Scientist: The target is a pyrimidine deaminase RibD-like protein from Actinomycetes.

Target sequence: MTDKQYLKDLYWMGESIRESEKCPFDANAFAVGSVVVYDDGSDLGLELARGYSRETGRIHAEESALSKIDADDPRLLKSTIYTTLEPCSIRASGNKSLGFEGCAYLVLARKIPRVVQAWSEPGTFVDCEGKELLRAANVEVVELHELADAAKENNLHLDLSA

Starting minibinder: QEEEEIAKELEKALEELLSEPGPDFTDEDIVKVIKEVLDKHHISFTREFWRDLQDVLFKFFKKKEEKRK

Modelled complex:
């Protein structure tokens, strides 16, 4: 990762953390924020959309952000999605879509080439292997550990022990 | 208060980088300035200072883009 890209990633992960602070409280759910940024050649790029957990209903942050962008928008091919928590490969929903559509698959369907995440939930309770799925499909996944504690701050109501 | 003063010091140092006559600075120069100020004050990324750093970066990059025009 270049020094310029690193500074840009720090900035936009900070925006994602700020988005996560908007989430309606739910004692049993993560508070996640996401921002989609197009690389337009400027130092910070161009924000295309942002979203947060439960912005409407039970929507995930990534779904909310991406729902605001046409699925075939050509700018997505040069975009990074910043999200505070690793995109899940399994959708935790109560209907028949459970288990075959997760936010990692949504990133792939939008052909987004790059994901930046701050932390991953412990694997013992949820089999969330989003970064492995994404990397296997040649998506670059950056784990921005410097902001993991900041991203966890509004998720302390959950048991985050591994 | 101390974190606000550190953020102002960082902002000023980055503005000095923009104001220097001579060859353009590199992305490495930006990172060096940030690390020097943070190390001087023994500051790491924490939930309290990351907001200040983010604000400084935004201002800096906007000023940098304006000066390129």
């Amino acid at each position: 990762m270049t020094d310029k890209q690193y500074l840009k990633d720090l900035y936009w992960m900070g925006e994602s953390i700020r988005e996560s602070e908007k989430c309606p409280f739910d004692a049993n759910a993560f508070a996640v924020g996401s921002v989609v940024v197009y690389d337009d050649g400027s130092d910070l790029g161009l924000e295309l959309a942002r979203g947060y957990s439960r912005e409407t209903g039970r929507i995930h942050a990534e779904e909310s952000a991406l729902s605001k962008i046409d699925a075939d928008d050509p700018r997505l091919l040069k975009s990074t999605i910043y999200t505070t928590l690793e995109p899940c490969s399994i959708r935790a929903s109560g209907n028949k879509s459970l288990g075959f559509e997760g936010c990692a698959y949504l990133v792939l369907a939008r052909k987004i080439p790059r994901v930046v995440q701050a932390w991953s939930e412990p694997g013992t309770f949820v089999d969330c292997e989003g970064k492995e799925l994404l990397r296997a499909a040649n998506v670059e996944v950056v784990e921005l550990h410097e902001l993991a504690d900041a991203a966890k701050e509004n998720n302390l109501h959950l048991d985050l022990s591994a | 208060q101390e974190e606000e003063e550190i953020a102002k010091e960082l902002e000023k140092a980055l503005e000095e980088l923009l104001s220097e006559p001579g060859p353009d600075f590199t992305d490495e120069d930006i990172v060096k300035v940030i690390k020097e100020v943070l190390d001087k004050h023994h500051i790491s990324f924490t939930r309290e200072f990351w907001r200040d750093l983010q604000d400084v970066l935004f201002k800096f990059f906007k000023k940098k883009e304006e000066k390129r025009k």

Colleague: All structures and binding effects here are computed rather than measured, so they may be mistaken.

Scientist: Take the binder changes Ile34→Val, Arg47→Ile and Lys64→Tyr. The old residues meet the target's Leu7, Ala150 and Asp43, respectively, the last through a salt bridge. True or false: this mutant boosts affinity.

Colleague: False; predicted affinity falls sharply. No reliable bound structure emerges, and the three effects can't be separated.

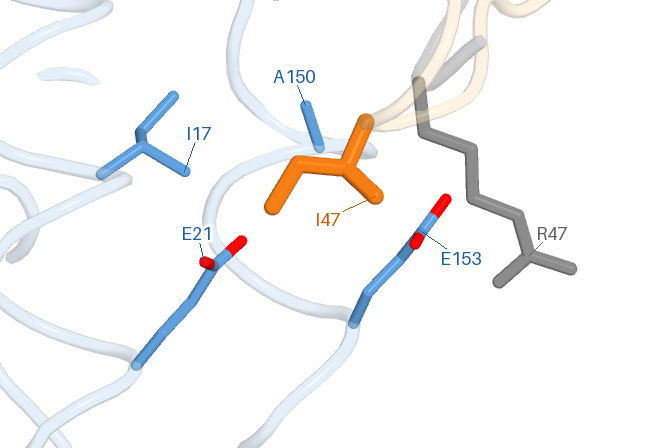
Arg47→Ile near the target's Ile17, Glu21, Ala150 and Glu153, with the old side chain gray, the new one orange and target residues blue. Here and below, any dashes link polar atoms that lie close in one sampled model; only those that persist from model to model count as bonds in the text.

Scientist: Binder Asp27, in helix 2, rests against the target's Lys4. Is Asp27→Ile stronger or weaker than the parent?

Colleague: Much weaker, by prediction, with no dependable pose. A branched, greasy side chain may fit poorly beside this charged patch.

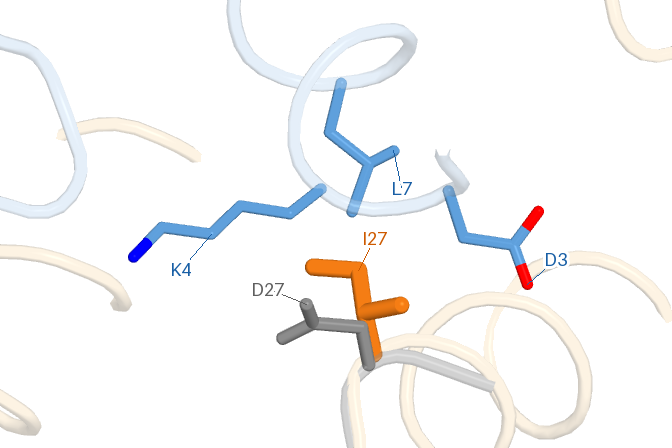
Asp27→Ile, laid onto the parent's pose, near the target's Asp3, Lys4 and Leu7.

Scientist: Does pairing Ile34→Val with Arg47→His compromise binding? Those residues touch the target's Leu7 and Ala150.

Colleague: Yes, the modelled binding suffers. His47 gains a hydrogen bond to the target's Glu153, but Val34 hardly reaches Leu7. The lost packing may outweigh the new bond.

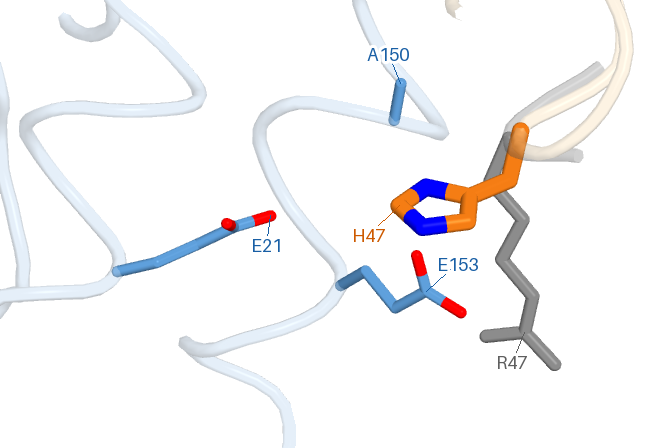
Arg47→His near the target's Glu21, Ala150 and Glu153.

Scientist: True or false: Asp27→Ser with Ile34→Thr, at the contacts with the target's Lys4 and Leu7, raises affinity.

Colleague: False; computed affinity drops steeply, and the binder's placement is uncertain. Threonine puts a hydroxyl where a hydrophobic contact was, which could hurt, but serine may contribute too.

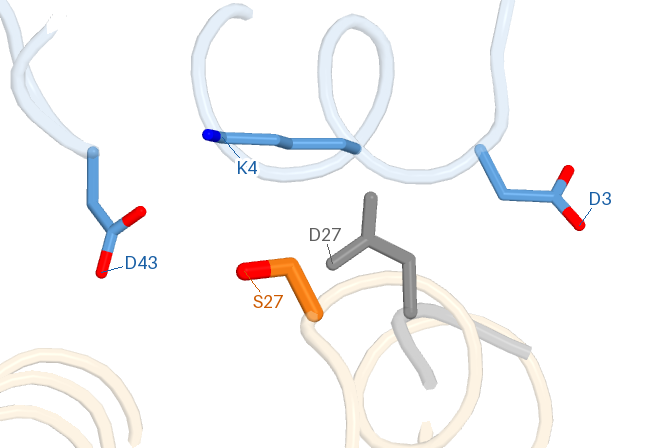
Asp27→Ser near the target's Asp3, Lys4 and Asp43.

Scientist: What about Asp27→Ala alone, again beside the target's Lys4? Stronger or weaker?

Colleague: Neither; it's predicted to be about on par, and the parent stays. Ala27 lies against the target's Asp3 and Lys4. Helix 2 picks up contact with target Tyr6, while binder Trp50 loses some packing. Apparently position 27 can do without its charge, so isoleucine's trouble may have been shape.

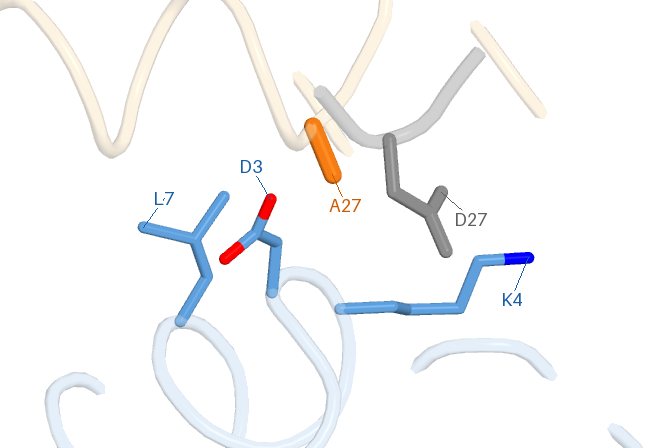
Asp27→Ala near the target's Asp3, Lys4 and Leu7.

Scientist: Consider Ile30→Met, Val31→Pro and Glu65→Trp. Ile30 and Val31 touch the target's Leu7, Val31 also meets its Asp3, and Glu65 grazes its Ser42. Do these compromise binding?

Colleague: Yes, severely in the prediction, which finds no convincing pose. Proline lacks the backbone hydrogen a helix needs, so it's a plausible culprit, though it isn't tested alone.

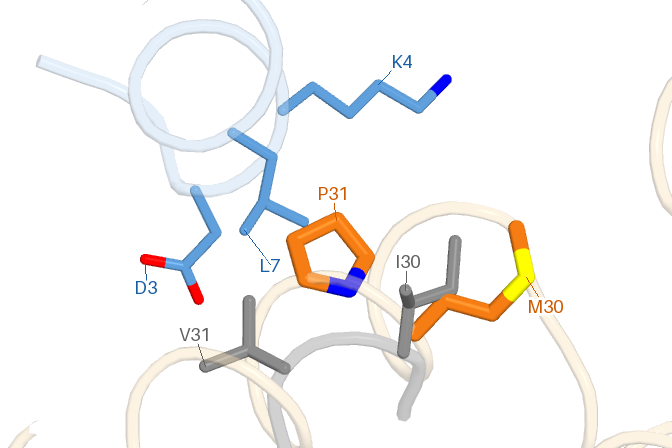
Val31→Pro and Ile30→Met near the target's Asp3, Lys4 and Leu7.

Scientist: In binder helix 3, Phe58 covers the target's Tyr11 and Leu44, and Lys64 pairs with its Asp43. True or false: Phe58→Leu with Lys64→Met improves affinity.

Colleague: False; affinity is expected to go down. Leu58 keeps Tyr11 but loses Leu44, and neutral Met64 can't form the salt bridge. Either loss could matter.

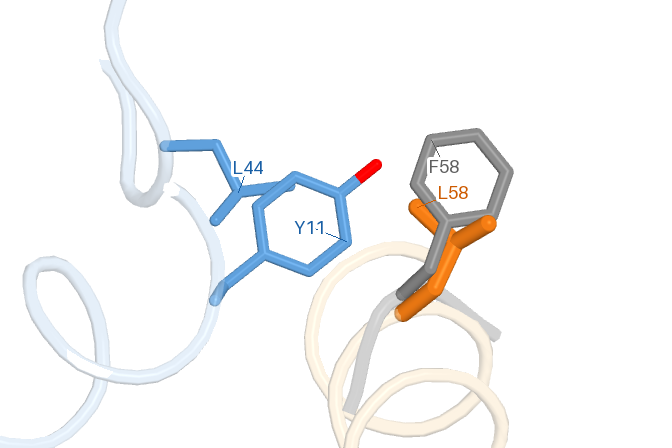
Phe58→Leu near the target's Tyr11 and Leu44.

Scientist: Is Ile34→Val by itself, at the contact with the target's Leu7, stronger or weaker?

Colleague: Weaker, as computed, and the pose is uncertain. Valine is one carbon shorter, so reach probably matters. This change could account for the decline in the His47 mutant.

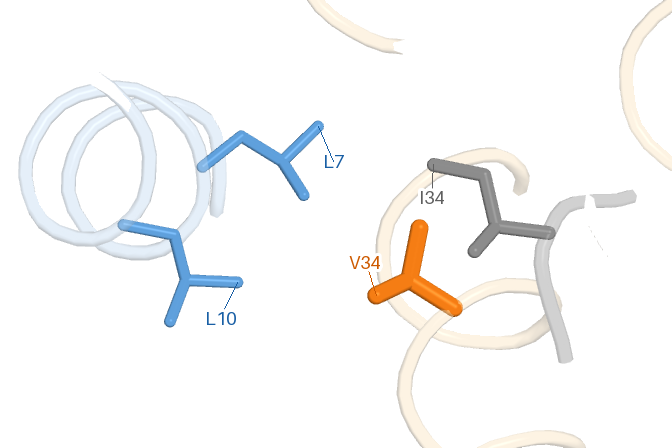
Ile34→Val near the target's Leu7 and Leu10.

Scientist: Now Val37→Ile, Trp50→Tyr and Gln54→Ser. Val37 has no lasting target contact. Trp50 touches the target's Gly14, Ile17, Leu147 and Ala150, while Gln54 hydrogen-bonds to its Glu15, Arg18 and Tyr11 backbone. Does this compromise binding?

Colleague: No, it's a large predicted improvement, and this mutant becomes the parent. Tyr50 nestles against the target's Leu10, Leu147 and Ala150 and hydrogen-bonds to its Glu146 backbone. Ser54 keeps the Tyr11 backbone bond and sits against Gly14 and Glu15. Ile37 still makes no lasting contact. Smaller side chains may let helix 3 settle more snugly, but no single change can take the credit.

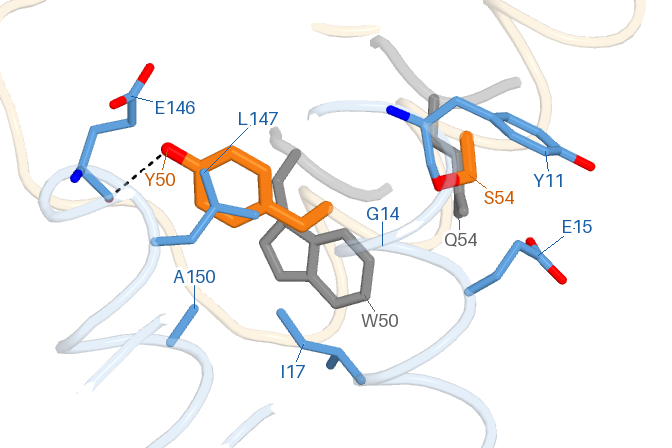
Trp50→Tyr and Gln54→Ser near the target's Tyr11, Gly14, Glu15, Ile17, Glu146, Leu147 and Ala150.

Scientist: In this parent, binder Arg47 forms salt bridges with the target's Glu21 and Glu153 and touches its Ile17 and Asn154. True or false: Arg47→Ala boosts affinity.

Colleague: True; predicted affinity rises, and we carry Ala47 forward. It sits on the target's Ala150 and retains a backbone hydrogen bond to Glu153. Surface salt bridges often gain little over contact with water, and a compact, helix-friendly residue may simply fit better.

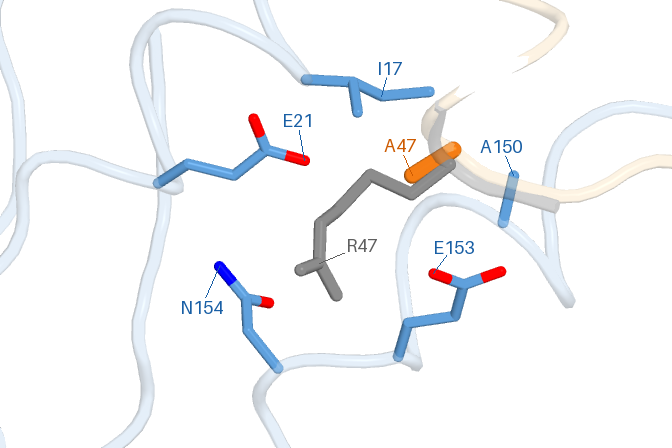
Arg47→Ala near the target's Ile17, Glu21, Ala150, Glu153 and Asn154.

Scientist: Binder Ile34 now only brushes the target's Leu7 and Leu10, and Thr46, in the loop, brushes its Ala150 and Glu153. Is Ile34→Thr with Thr46→Phe stronger or weaker?

Colleague: Far weaker in the model, without a trustworthy pose. Every mutant shortening position 34 has fared worse, so isoleucine may also support the binder's fold. The bulky Phe46 could be responsible too.

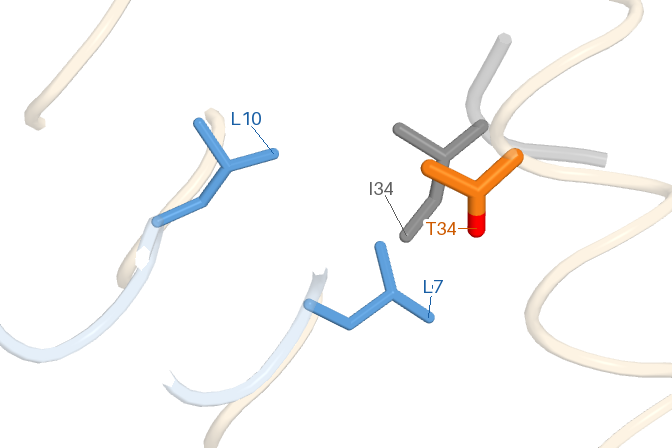
Ile34→Thr near the target's Leu7 and Leu10.

Scientist: Do Phe45→Tyr, Ala47→Ile and Phe61→Val compromise binding? Phe45 grazes the target's Ala150, Ala47 rests on it, and Phe61 spans target Leu7, Asp43 and Leu44.

Colleague: Yes, predicted binding deteriorates greatly, and no clear pose results. Valine probably can't cover the ring's patch, and isoleucine may crowd position 47, but neither is isolated.

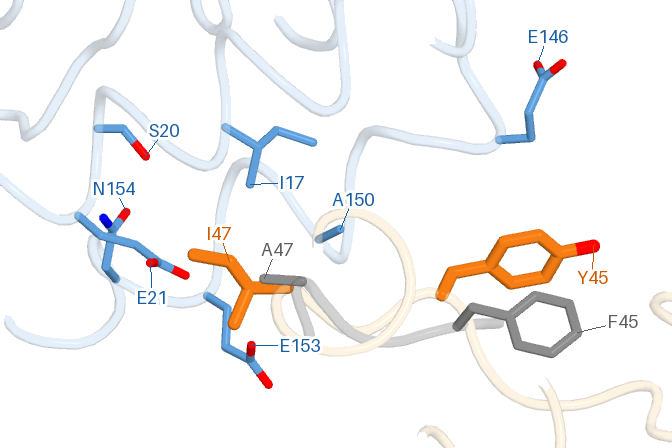
Ala47→Ile and Phe45→Tyr near the target's Ile17, Glu21, Glu146, Ala150 and Glu153.

Scientist: Next, Thr46→Ser and Arg51→Ile. Thr46 skims the target's Ala150 and Glu153. Arg51 pairs with its Glu21 but also lies against its positively charged Arg18. True or false: affinity increases.

Colleague: True, it's predicted to rise, making this the parent. Ser46 touches as lightly as threonine did. Ile51 packs against the target's Ile17 and Arg18, keeping a backbone hydrogen bond to Arg18. Trading charge repulsion for hydrophobic contact could outweigh the lost salt bridge, though serine may help as well.

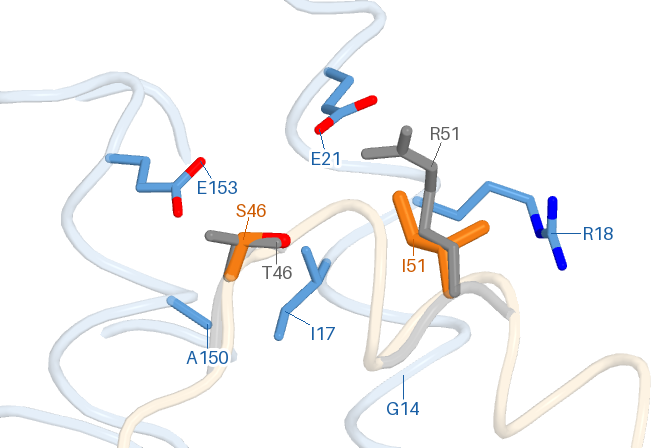
Arg51→Ile and Thr46→Ser near the target's Ile17, Arg18, Glu21, Ala150 and Glu153.

Scientist: Take Val31→Ala, Phe45→Lys and Leu57→Ile. Val31 meets the target's Asp3, Tyr6 and Leu7, Phe45 grazes its Ala150, and Leu57 contacts its Leu10 and Tyr11. Stronger or weaker?

Colleague: Much weaker, according to the prediction. Ala31 loses Tyr6, Ile57 exchanges Leu10 for Leu7, and Lys45 adds no contact. Poorer hydrophobic packing may outweigh a new salt bridge between binder Asp27 and target Lys4.

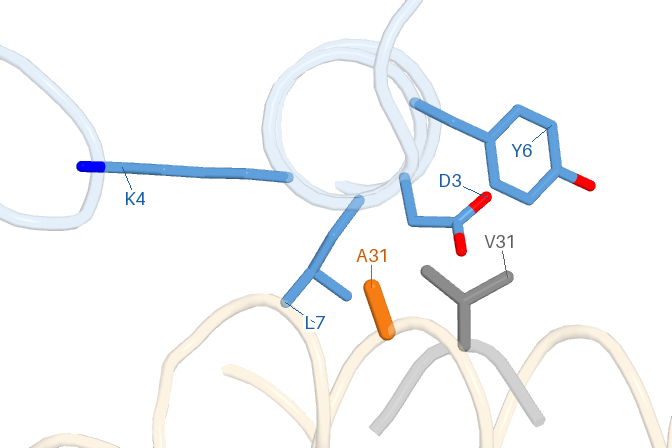
Val31→Ala near the target's Asp3, Lys4, Tyr6 and Leu7.

Scientist: Does Leu57→Ile alone, against the target's Leu10 and Tyr11, compromise binding?

Colleague: Yes, the computed loss is large, enough that it could explain the previous mutant. Ile57 touches the same residues, so the contacts don't reveal why. Branching next to the backbone may disturb the helix or its fit.

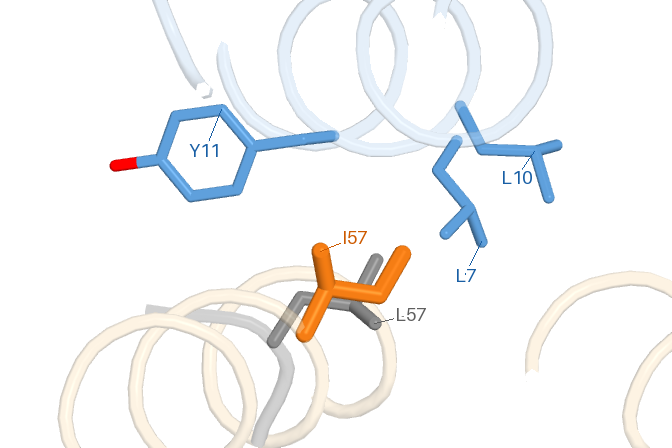
Leu57→Ile near the target's Leu7, Leu10 and Tyr11.

Scientist: Binder Phe58 now rests on the target's Tyr11. True or false: Phe58→Leu alone boosts affinity.

Colleague: False; expected affinity declines. Leu58 makes only glancing contact with the target's Tyr11 and Leu44. A broad aromatic ring probably covers that tyrosine better.

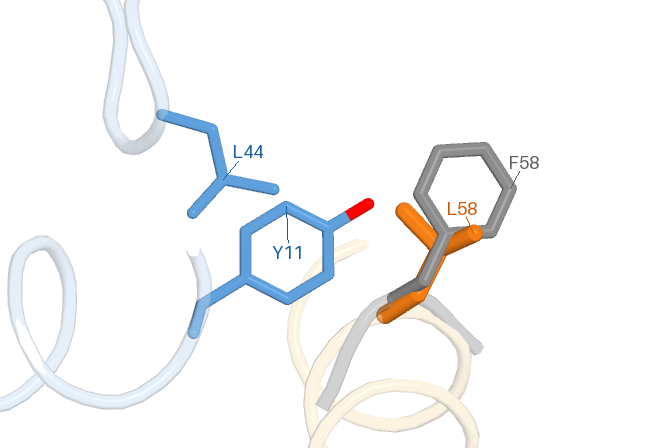
Phe58→Leu near the target's Tyr11 and Leu44.

Scientist: Which design comes out best overall?

Colleague: The one carrying Val37→Ile, Thr46→Ser, Arg47→Ala, Trp50→Tyr, Arg51→Ile and Gln54→Ser. It's predicted to bind far better than the start, with a confidently modelled interface.

Final sequence: QEEEEIAKELEKALEELLSEPGPDFTDEDIVKVIKEILDKHHISFSAEFYIDLSDVLFKFFKKKEEKRK

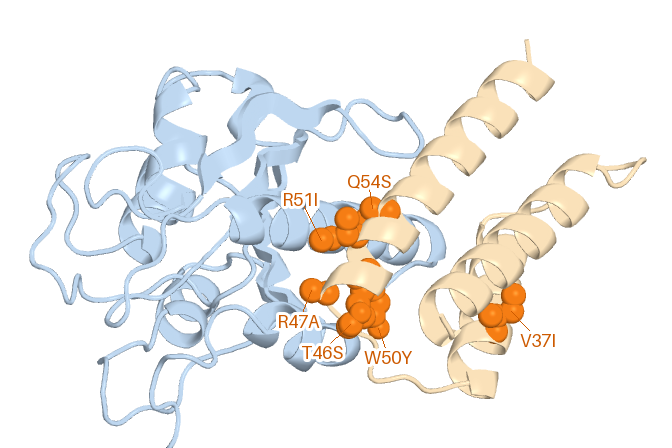
The final complex, with the target pale blue, the binder pale orange and side chains that differ from the start as orange spheres.

Scientist: So what does this target want from a binder?

Colleague: The predictions favor hydrophobic cover for the target's Leu7, Leu10 and Tyr11, supplied by binder Ile30, Val31, Leu53, Leu57, Phe58 and Phe61. Shape counts: leucine does better than isoleucine at 57, phenylalanine better than leucine at 58, and isoleucine better than valine at 34.

Further along, they favor a small Ala47 against the target's Ala150. Tyr50 bonding to the target's Glu146 backbone, a compact Ser54 by its Gly14 and an uncharged Ile51 beside its Ile17 and Arg18 also look favorable, though each arrived with other changes.

Binder Asp55 and Lys64 keep salt bridges to target Arg18 and Asp43, but the bridges from 47 and 51 appear dispensable. The predictions argue against isoleucine at 27 and shorter residues at 34 and, more tentatively, against proline in helix 2, bulk at 47 or a positive charge beside the target's Arg18.